The binder covered a largely helical surface of the bacterial ribonuclease VapC, where exposed aromatic and aliphatic side chains lay among polar and charged ones. It was a minibinder of 65 residues and faced the target with its first and third helices.

Target sequence: MRLWILDTDTLSLFLHGEPNVCQRVSRVVPDELAVAIITVEEVLTGWYAEVRRARRDEQLVRAYAALQQAVEFFRFVRILPFNQDAVRRYHELRRQHRRVGTNDLRIAAIAMEHLGIVVTRNEGDFGVVEGLVTEDWSTLSE

Starting binder: MSRAAVFRAILIVQEFVNRKRKKGKKKLTEEDKEEAYELLGDIIEEEGDDESLLIIVDFLFNILN

This is the structural model for those sequences.
């Protein structure tokens, strides 16, 4: 069974309606699509930062509403865990790829443990990881 | 609510917003949100879970607006 793991950037493209990504999502069996928990962390961290930046009551209310909506939305998405097998593989990858960001390597580790395909526009970071399969859904227009 | 219904709902709302933007609307209103939600009527009947669809519409309008 194939598994596509959207990185944070690709998830954002999907949610913002990027046509190529949306077309691919519409053709995929829903249970074959997932995100890593790292992507959930990155999205929620973004809204938490907005809470901290708020200076007016209106901004604070909107920031918390956005954070709450993101938390509730992720109930509908398949989320892959960062478990003991993933952390072990992450440490192996980190030793080999010191220039790749820790979050990208954690996503790569999860993907490799699931024999999944990372969907990303960042071939520079993910493409150096030997044995990792990647796809870019933003450029596969039909 | 099934994941298939979730993805259908997202795509329907995105196309609705895209149509509004092609007609020159830059800021979406609460009336627009209600209109988008009405487009999900078939999914509501199939799934019986209107609370989940409200969550999805709210989230997408926060992202897209």
């Amino acid at each position: 069974m194939r598994l596509w793991i959207l990185d944070t950037d690709t998830l954002s493209l999907f949610l913002h309606g990027e046509p190529n990504v949306c077309q691919r999502v519409s053709r995929v069996v829903p249970d074959e699509l997932a995100v890593a928990i790292i992507t959930v962390e990155e999205v929620l961290t973004g809204w938490y930062a907005e809470v901290r930046r708020a200076r007016r009551d209106e901004q604070l209310v909107r920031a918390y509403a956005a954070l709450q909506q993101a938390v509730e939305f992720f109930r509908f998405v398949r989320i892959l865990p960062f478990n003991q097998d993933a952390v072990r593989r992450y440490h192996e990858l980190r030793r080999q790829h010191r220039r790749v960001g820790t979050n990208d390597l954690r996503i790569a580790a999860i993907a490799m443990e699931h024999l999944g395909i990372v969907v990303t526009r960042n071939e520079g970071d993910f493409g150096v990881v030997e044995g990792l399969v990647t796809e870019d859904w933003s450029t596969l227009s039909e | 609510m099934s994941r298939a219904a979730v993805f259908r709902a997202i795509l329907i709302v995105q196309e609705f917003v895209n149509r509004k933007r092609k007609k020159g609307k830059k800021k979406l209103t609460e009336e627009d949100k209600e209109e988008a939600y009405e487009l999900l009527g078939d999914i509501i009947e199939e799934e019986g879970d209107d609370e989940s669809l409200l969550i999805i519409v709210d989230f997408l309008f926060n992202i897209l607006n």

All structures and effects on binding described here were computed, and none was tested by experiment. Each step applied one or more mutations to the incumbent, the best design up to that point.

The first step put valine in place of Leu11, glutamine in place of Asp58 and arginine in place of Leu60. Introduced into this binder, they were a large setback for predicted binding. Leu11 had rested on the target's Cys22 and Ser26, Asp58 on its Gln69, and Leu60 at the edge of its Leu15. No reliable complex emerged, so a shortened side chain at 11 and a charge near a nonpolar patch remained only suspects.

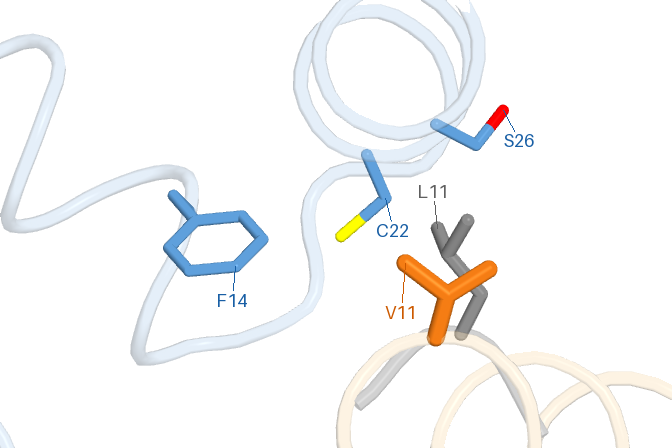
Valine (orange) in place of binder Leu11 (gray), with target Phe14, Cys22 and Ser26 (blue). Here and below, any dashes link polar atoms that lie close in one sampled model; the discussion ignores those that don't recur across predictions.

What glycine in place of Ser52 produced was essentially unaltered binding in the prediction. Serine had lain against the target's Phe76, which glycine only grazed. That small contact seemed dispensable, but the starting design remained the incumbent.

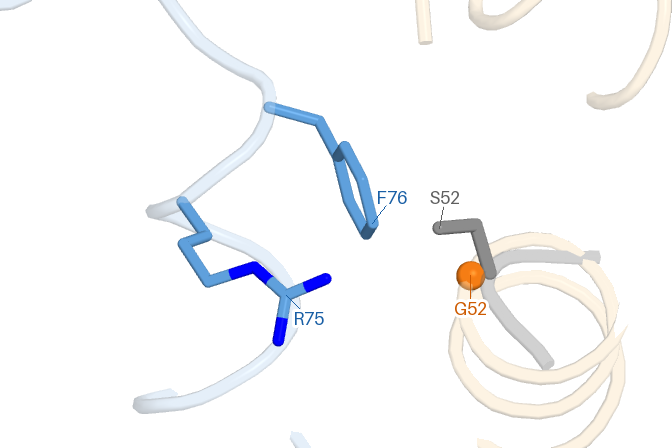
Glycine in place of binder Ser52, with target Arg75 and Phe76.

Together, methionine in place of Phe7, glutamate in place of Gln14 and tryptophan in place of Leu64 pushed predicted binding far downward. Phe7 had sat among the target's Phe14, Val25, Pro30 and Leu33, and Leu64 against its His16. Gln14 had hydrogen-bonded to the backbone of target Phe14 and Leu15. Glutamate lacks the amide's donor hydrogens, a possible cause, although the model offered no dependable placement to inspect.

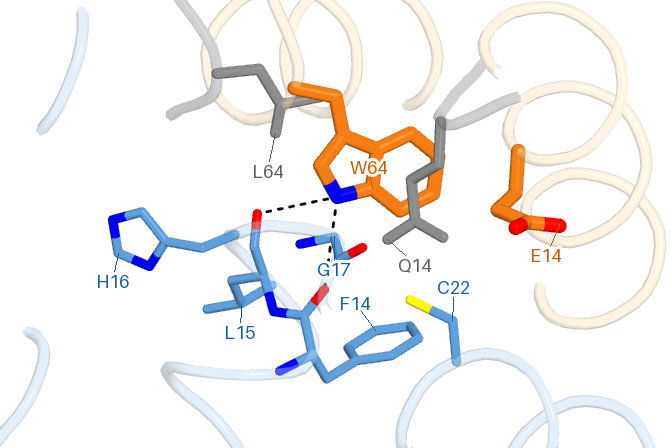
Glutamate in place of binder Gln14 and tryptophan in place of Leu64, with target Phe14, Leu15, His16 and Gly17.

The variant with glutamate in place of Gln14 and tyrosine in place of Leu60 was classed as strongly affinity-lowering by the computation. Again the binder found no convincing position. The recurrence cast suspicion on a negative charge beside the target's backbone carbonyls, but a bulky ring near target Leu15 could also have been responsible.

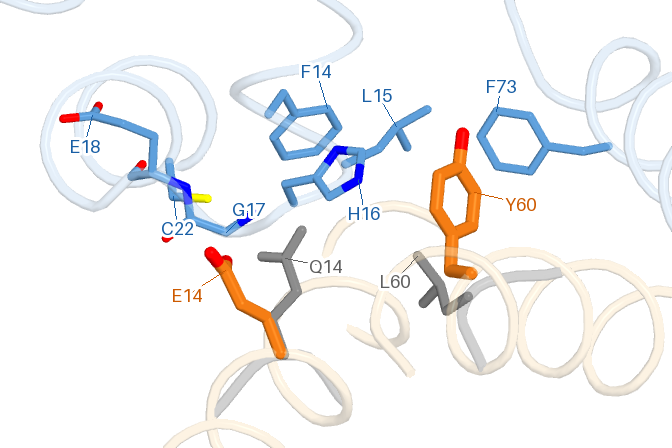
Glutamate in place of binder Gln14 and tyrosine in place of Leu60, overlaid on the earlier pose, with target Phe14, Leu15, Gly17 and Phe73.

A variant carrying phenylalanine in place of Arg3, phenylalanine in place of Leu60 and glutamine in place of Asn62 was set against the incumbent, and its predicted binding was far inferior. Arg3 had formed a salt bridge with target Asp31. The binder now lay differently, with Phe3 on the target's Leu15, Gln69 and Phe73, and Phe60 on its Phe14, Phe73 and Phe76. Gln62 had moved from target Ala66 to Pro30. These fresh contacts apparently did not repay the loss of the original arrangement.

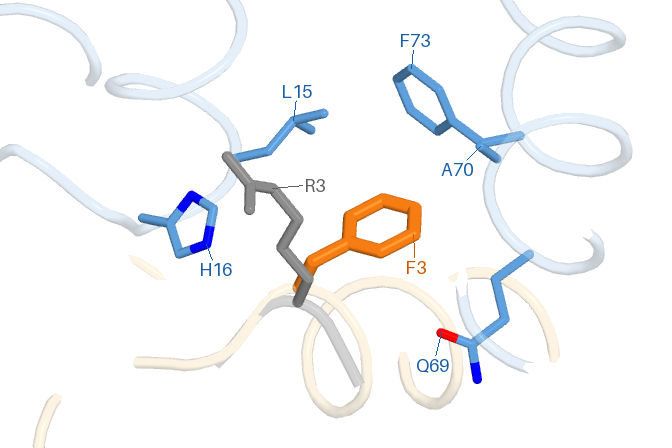
Phenylalanine in place of binder Arg3, with the old binder overlaid on the new pose, beside target Leu15, Gln69 and Phe73.

Introduced together, leucine in place of Gln14, glycine in place of Ser52 and asparagine in place of Asp58 improved predicted binding. Leucine gave up the backbone hydrogen bonds and packed on target Phe14 and Gly17, suggesting that a nonpolar side chain could serve there. Asn58 stayed against target Gln69, to which binder Asn62 gained a hydrogen bond, and Leu60 settled onto target Leu15. Glycine alone had made little difference, so the other mutations were the likelier contributors. All three entered the new incumbent.

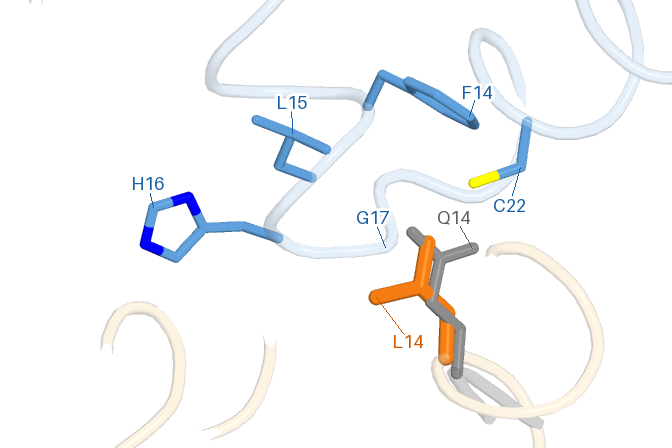
Leucine in place of binder Gln14, with target Phe14, Leu15 and Gly17.

What tryptophan in place of Ile10 and glutamine in place of Asp49 produced was much weaker predicted binding. Ile10 had fitted against the target's Phe14 and Phe73, while Asp49, in a loop, only skirted its Arg75 and Phe76. Crowding by the large indole was plausible, but there was no trustworthy complex to confirm it.

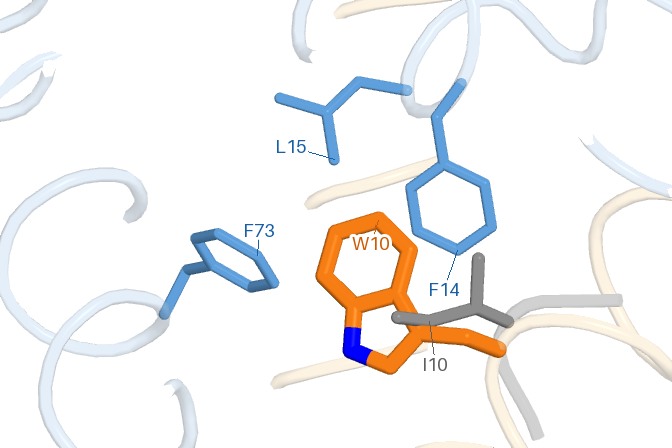
Tryptophan in place of binder Ile10, with target Phe14, Leu15 and Phe73.

On its own, threonine in place of Asn62 pushed predicted binding upward. Like asparagine, it touched target Ala66 and hydrogen-bonded to Gln69, but it also packed on target Trp47. Threonine carries both a hydroxyl and a methyl group, which probably suited this meeting of polar and aromatic surface. The variant became the incumbent.

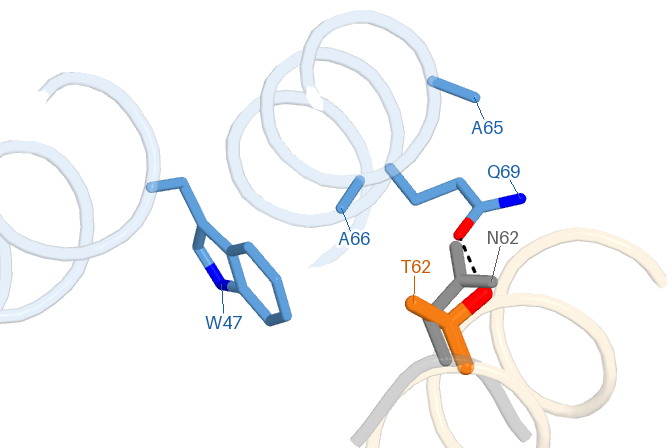
Threonine in place of binder Asn62, with target Trp47, Ala66 and Gln69.

The variant with tryptophan in place of Ala4, phenylalanine in place of Ile10 and histidine in place of Leu60 was rated as sharply affinity-lowering in the model. Each mutation put a ring where an aliphatic residue had been: beside target Pro30, against Phe14 and Phe73, and on Leu15, respectively. No credible binding geometry resulted. Excess bulk was a reasonable inference, though it could not be pinned on one position.

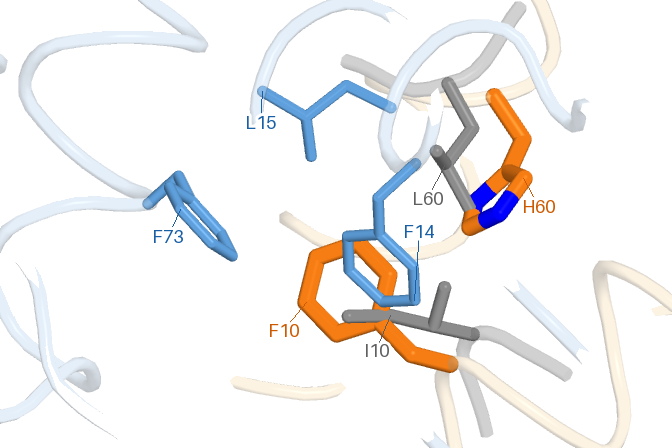
Phenylalanine in place of binder Ile10 and histidine in place of Leu60, with target Phe14, Leu15 and Phe73.

A variant with leucine in place of Phe7, valine in place of Ile10 and isoleucine in place of Leu60 was compared with the incumbent, and its predicted binding was about equal. Leu7 kept the target's Val25, Pro30 and Leu33 but lost Phe14, Val10 lost target Phe73, and Ile60 drew back from Leu15. New packing of binder Ala4 on Pro30 and Ile56 on Phe73 may have compensated. These conservative mutations were tolerated but not retained.

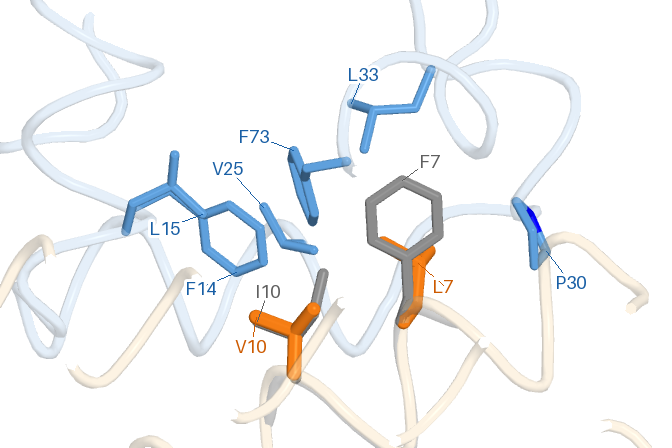
Leucine in place of binder Phe7 and valine in place of Ile10, with target Phe14, Val25, Pro30, Leu33 and Phe73.

Introduced near the binder's C-terminus, valine in place of Ile63 and asparagine in place of Leu64 were an improvement for predicted binding. Valine preserved the packing on target Leu15 and His16, and its backbone now hydrogen-bonded to His16. Asparagine still lay on His16 and added a hydrogen bond to the backbone of Leu15, which leucine's side chain could not make. Binder Asn18 also bonded to the backbone of target Gly17. This polar network probably explained the gain, and both mutations were carried forward.

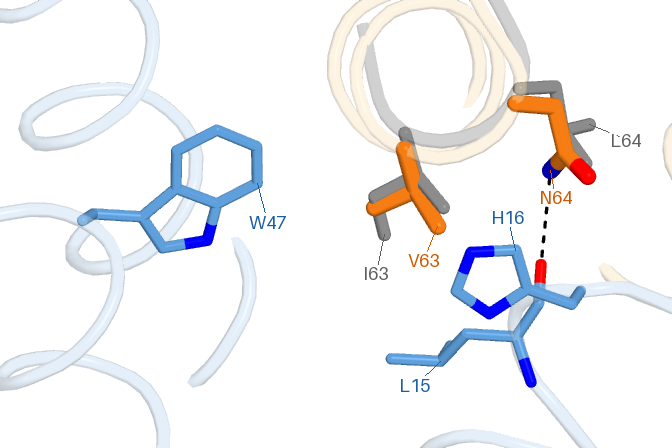
Valine in place of binder Ile63 and asparagine in place of Leu64, with target Leu15 and His16.

What lysine in place of Arg3 and methionine in place of Asn18 produced was little change in predicted binding. Lysine kept the salt bridge to target Asp31 but lost arginine's contact with Arg78 and its hydrogen bond to the backbone of Phe76. Methionine traded the bond to target Gly17 for packing. Neither hydrogen bond appeared essential, and the incumbent stood.

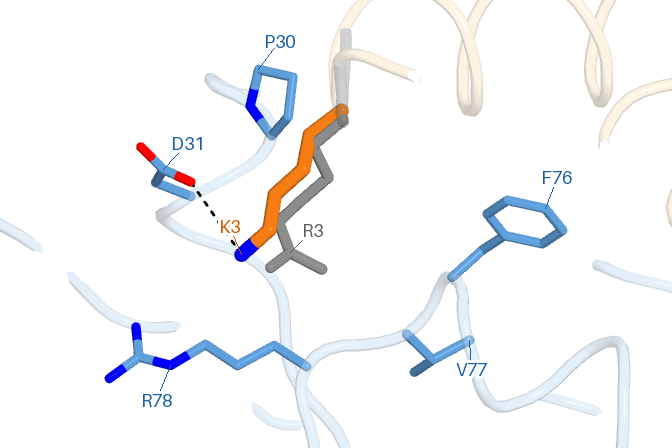
Lysine in place of binder Arg3, with target Pro30, Asp31, Phe76 and Arg78.

In combination, threonine in place of Ile10, tyrosine in place of Phe59 and glutamate in place of Asn64 pushed predicted binding downward. Thr10 lost target Phe73, as the tolerated valine had, but also brought a hydroxyl into nonpolar surroundings. Tyr59 gained a hydrogen bond to target Trp47 while leaving Leu15, and Glu64 lost the bond to the backbone of Leu15. The new hydrogen bond seemingly failed to offset these costs.

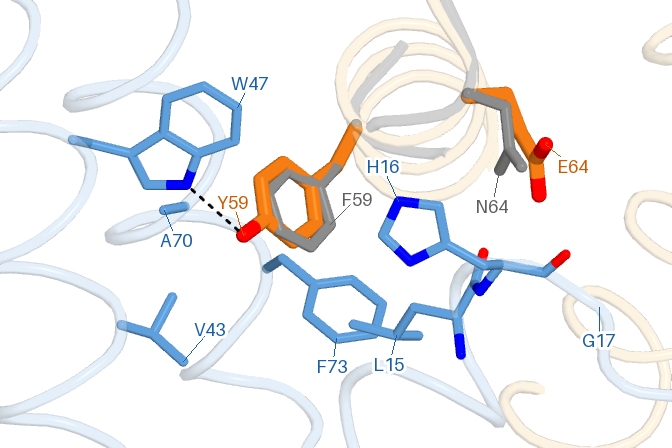
Tyrosine in place of binder Phe59 and glutamate in place of Asn64, with target Leu15, His16, Trp47 and Phe73.

The variant with arginine in place of Asn58 was judged affinity-preserving by the computation. Arginine scarcely reached target Gln69, on which asparagine had packed, so that contact probably contributed little. Asparagine was kept.

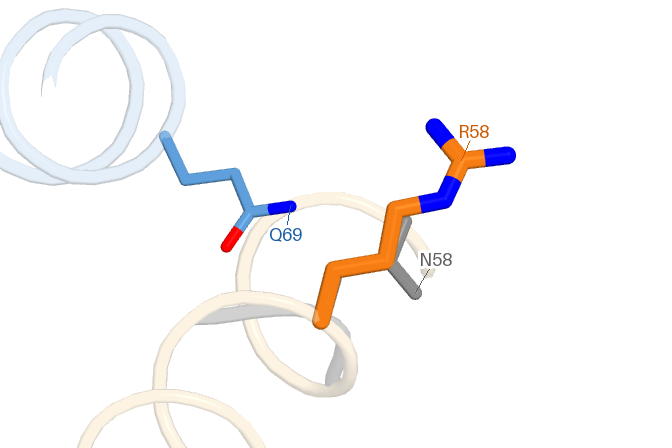
Arginine in place of binder Asn58, with target Gln69.

Set against the incumbent, a variant with arginine in place of Met1 and glutamate in place of Asp49 was practically indistinguishable in predicted binding. Met1 had lain on target Phe76, and Asp49 had by then formed a salt bridge with Arg75. Neither replacement held a lasting contact, suggesting that these loop interactions were peripheral. The incumbent was unchanged.

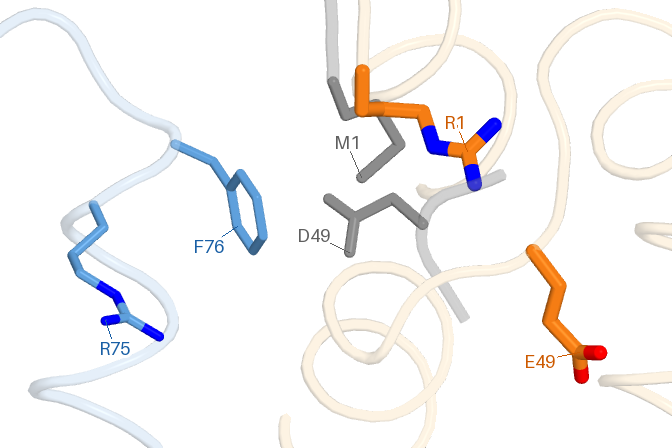
Arginine in place of binder Met1 and glutamate in place of Asp49, with target Arg75 and Phe76.

Introduced into the binder, leucine in place of Phe7, lysine in place of Asn18 and alanine in place of Gly52 were neutral for predicted binding. Leucine again covered the target's Val25, Pro30 and Leu33, so an aromatic ring seemed unnecessary. Lys18 lost the bond to target Gly17 and only brushed Pro19, while Ala52 made contact with Phe76. None was adopted.

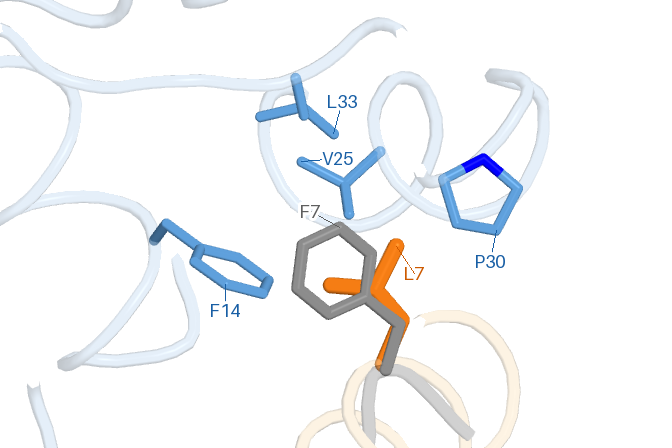
Leucine in place of binder Phe7, with target Phe14, Val25, Pro30 and Leu33.

What valine in place of Met1, leucine in place of Gly52 and glutamate in place of Leu60 produced was far weaker predicted binding. Leu52 packed on target Phe76, but binder Ile55 and Ile56 lost their hold on that ring, and Val1 hardly met it. Glu60 retreated from target Leu15. The larger residue at 52 may have displaced its neighbors, or the charge at 60 may have been poorly accommodated.

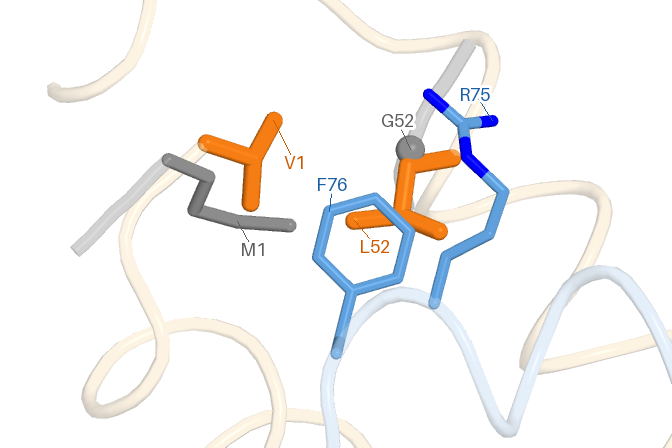
Leucine in place of binder Gly52 and valine in place of Met1, with target Arg75 and Phe76.

The best design overall was therefore the incumbent established in the eleventh step, carrying Leu14, Gly52, Asn58, Thr62, Val63 and Asn64. Its interface was modeled with confidence, and its predicted binding was far better than that of the starting binder.

Final binder: MSRAAVFRAILIVLEFVNRKRKKGKKKLTEEDKEEAYELLGDIIEEEGDDEGLLIIVNFLFTVNN

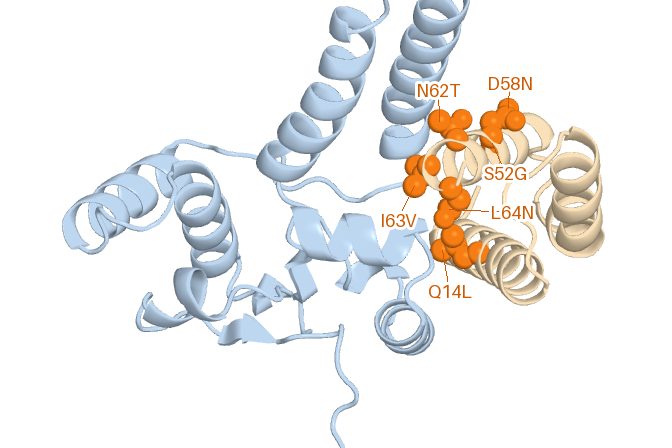
The final complex, with the target in pale blue, the binder in pale orange and side chains that differ from the start as orange spheres.

The predictions favored a binder that covered the target's Phe14, Leu15, Phe73 and Phe76 with closely fitted nonpolar side chains. These were leucine at binder position 14, isoleucine or valine at 10, leucine or isoleucine at 60, Phe59, and Val6, Ile55 and Ile56 (the last three never varied). Phenylalanine or leucine at 7 served the neighboring patch around target Val25, Pro30 and Leu33, with binder Leu11 beside Cys22.

At the margins, the models favored threonine at 62 for target Trp47 and Gln69, the clearest isolated gain, and valine at 63 with asparagine at 64 for target Leu15 and His16. A positive residue at 3 paired with target Asp31, while binder positions 1, 18, 49 and 58 allowed some latitude. The features to avoid, all inferred from combined mutations, were rings or a polar group at 10, rings or charges at 60, glutamate at 14 or 64, and a side chain as large as leucine at 52.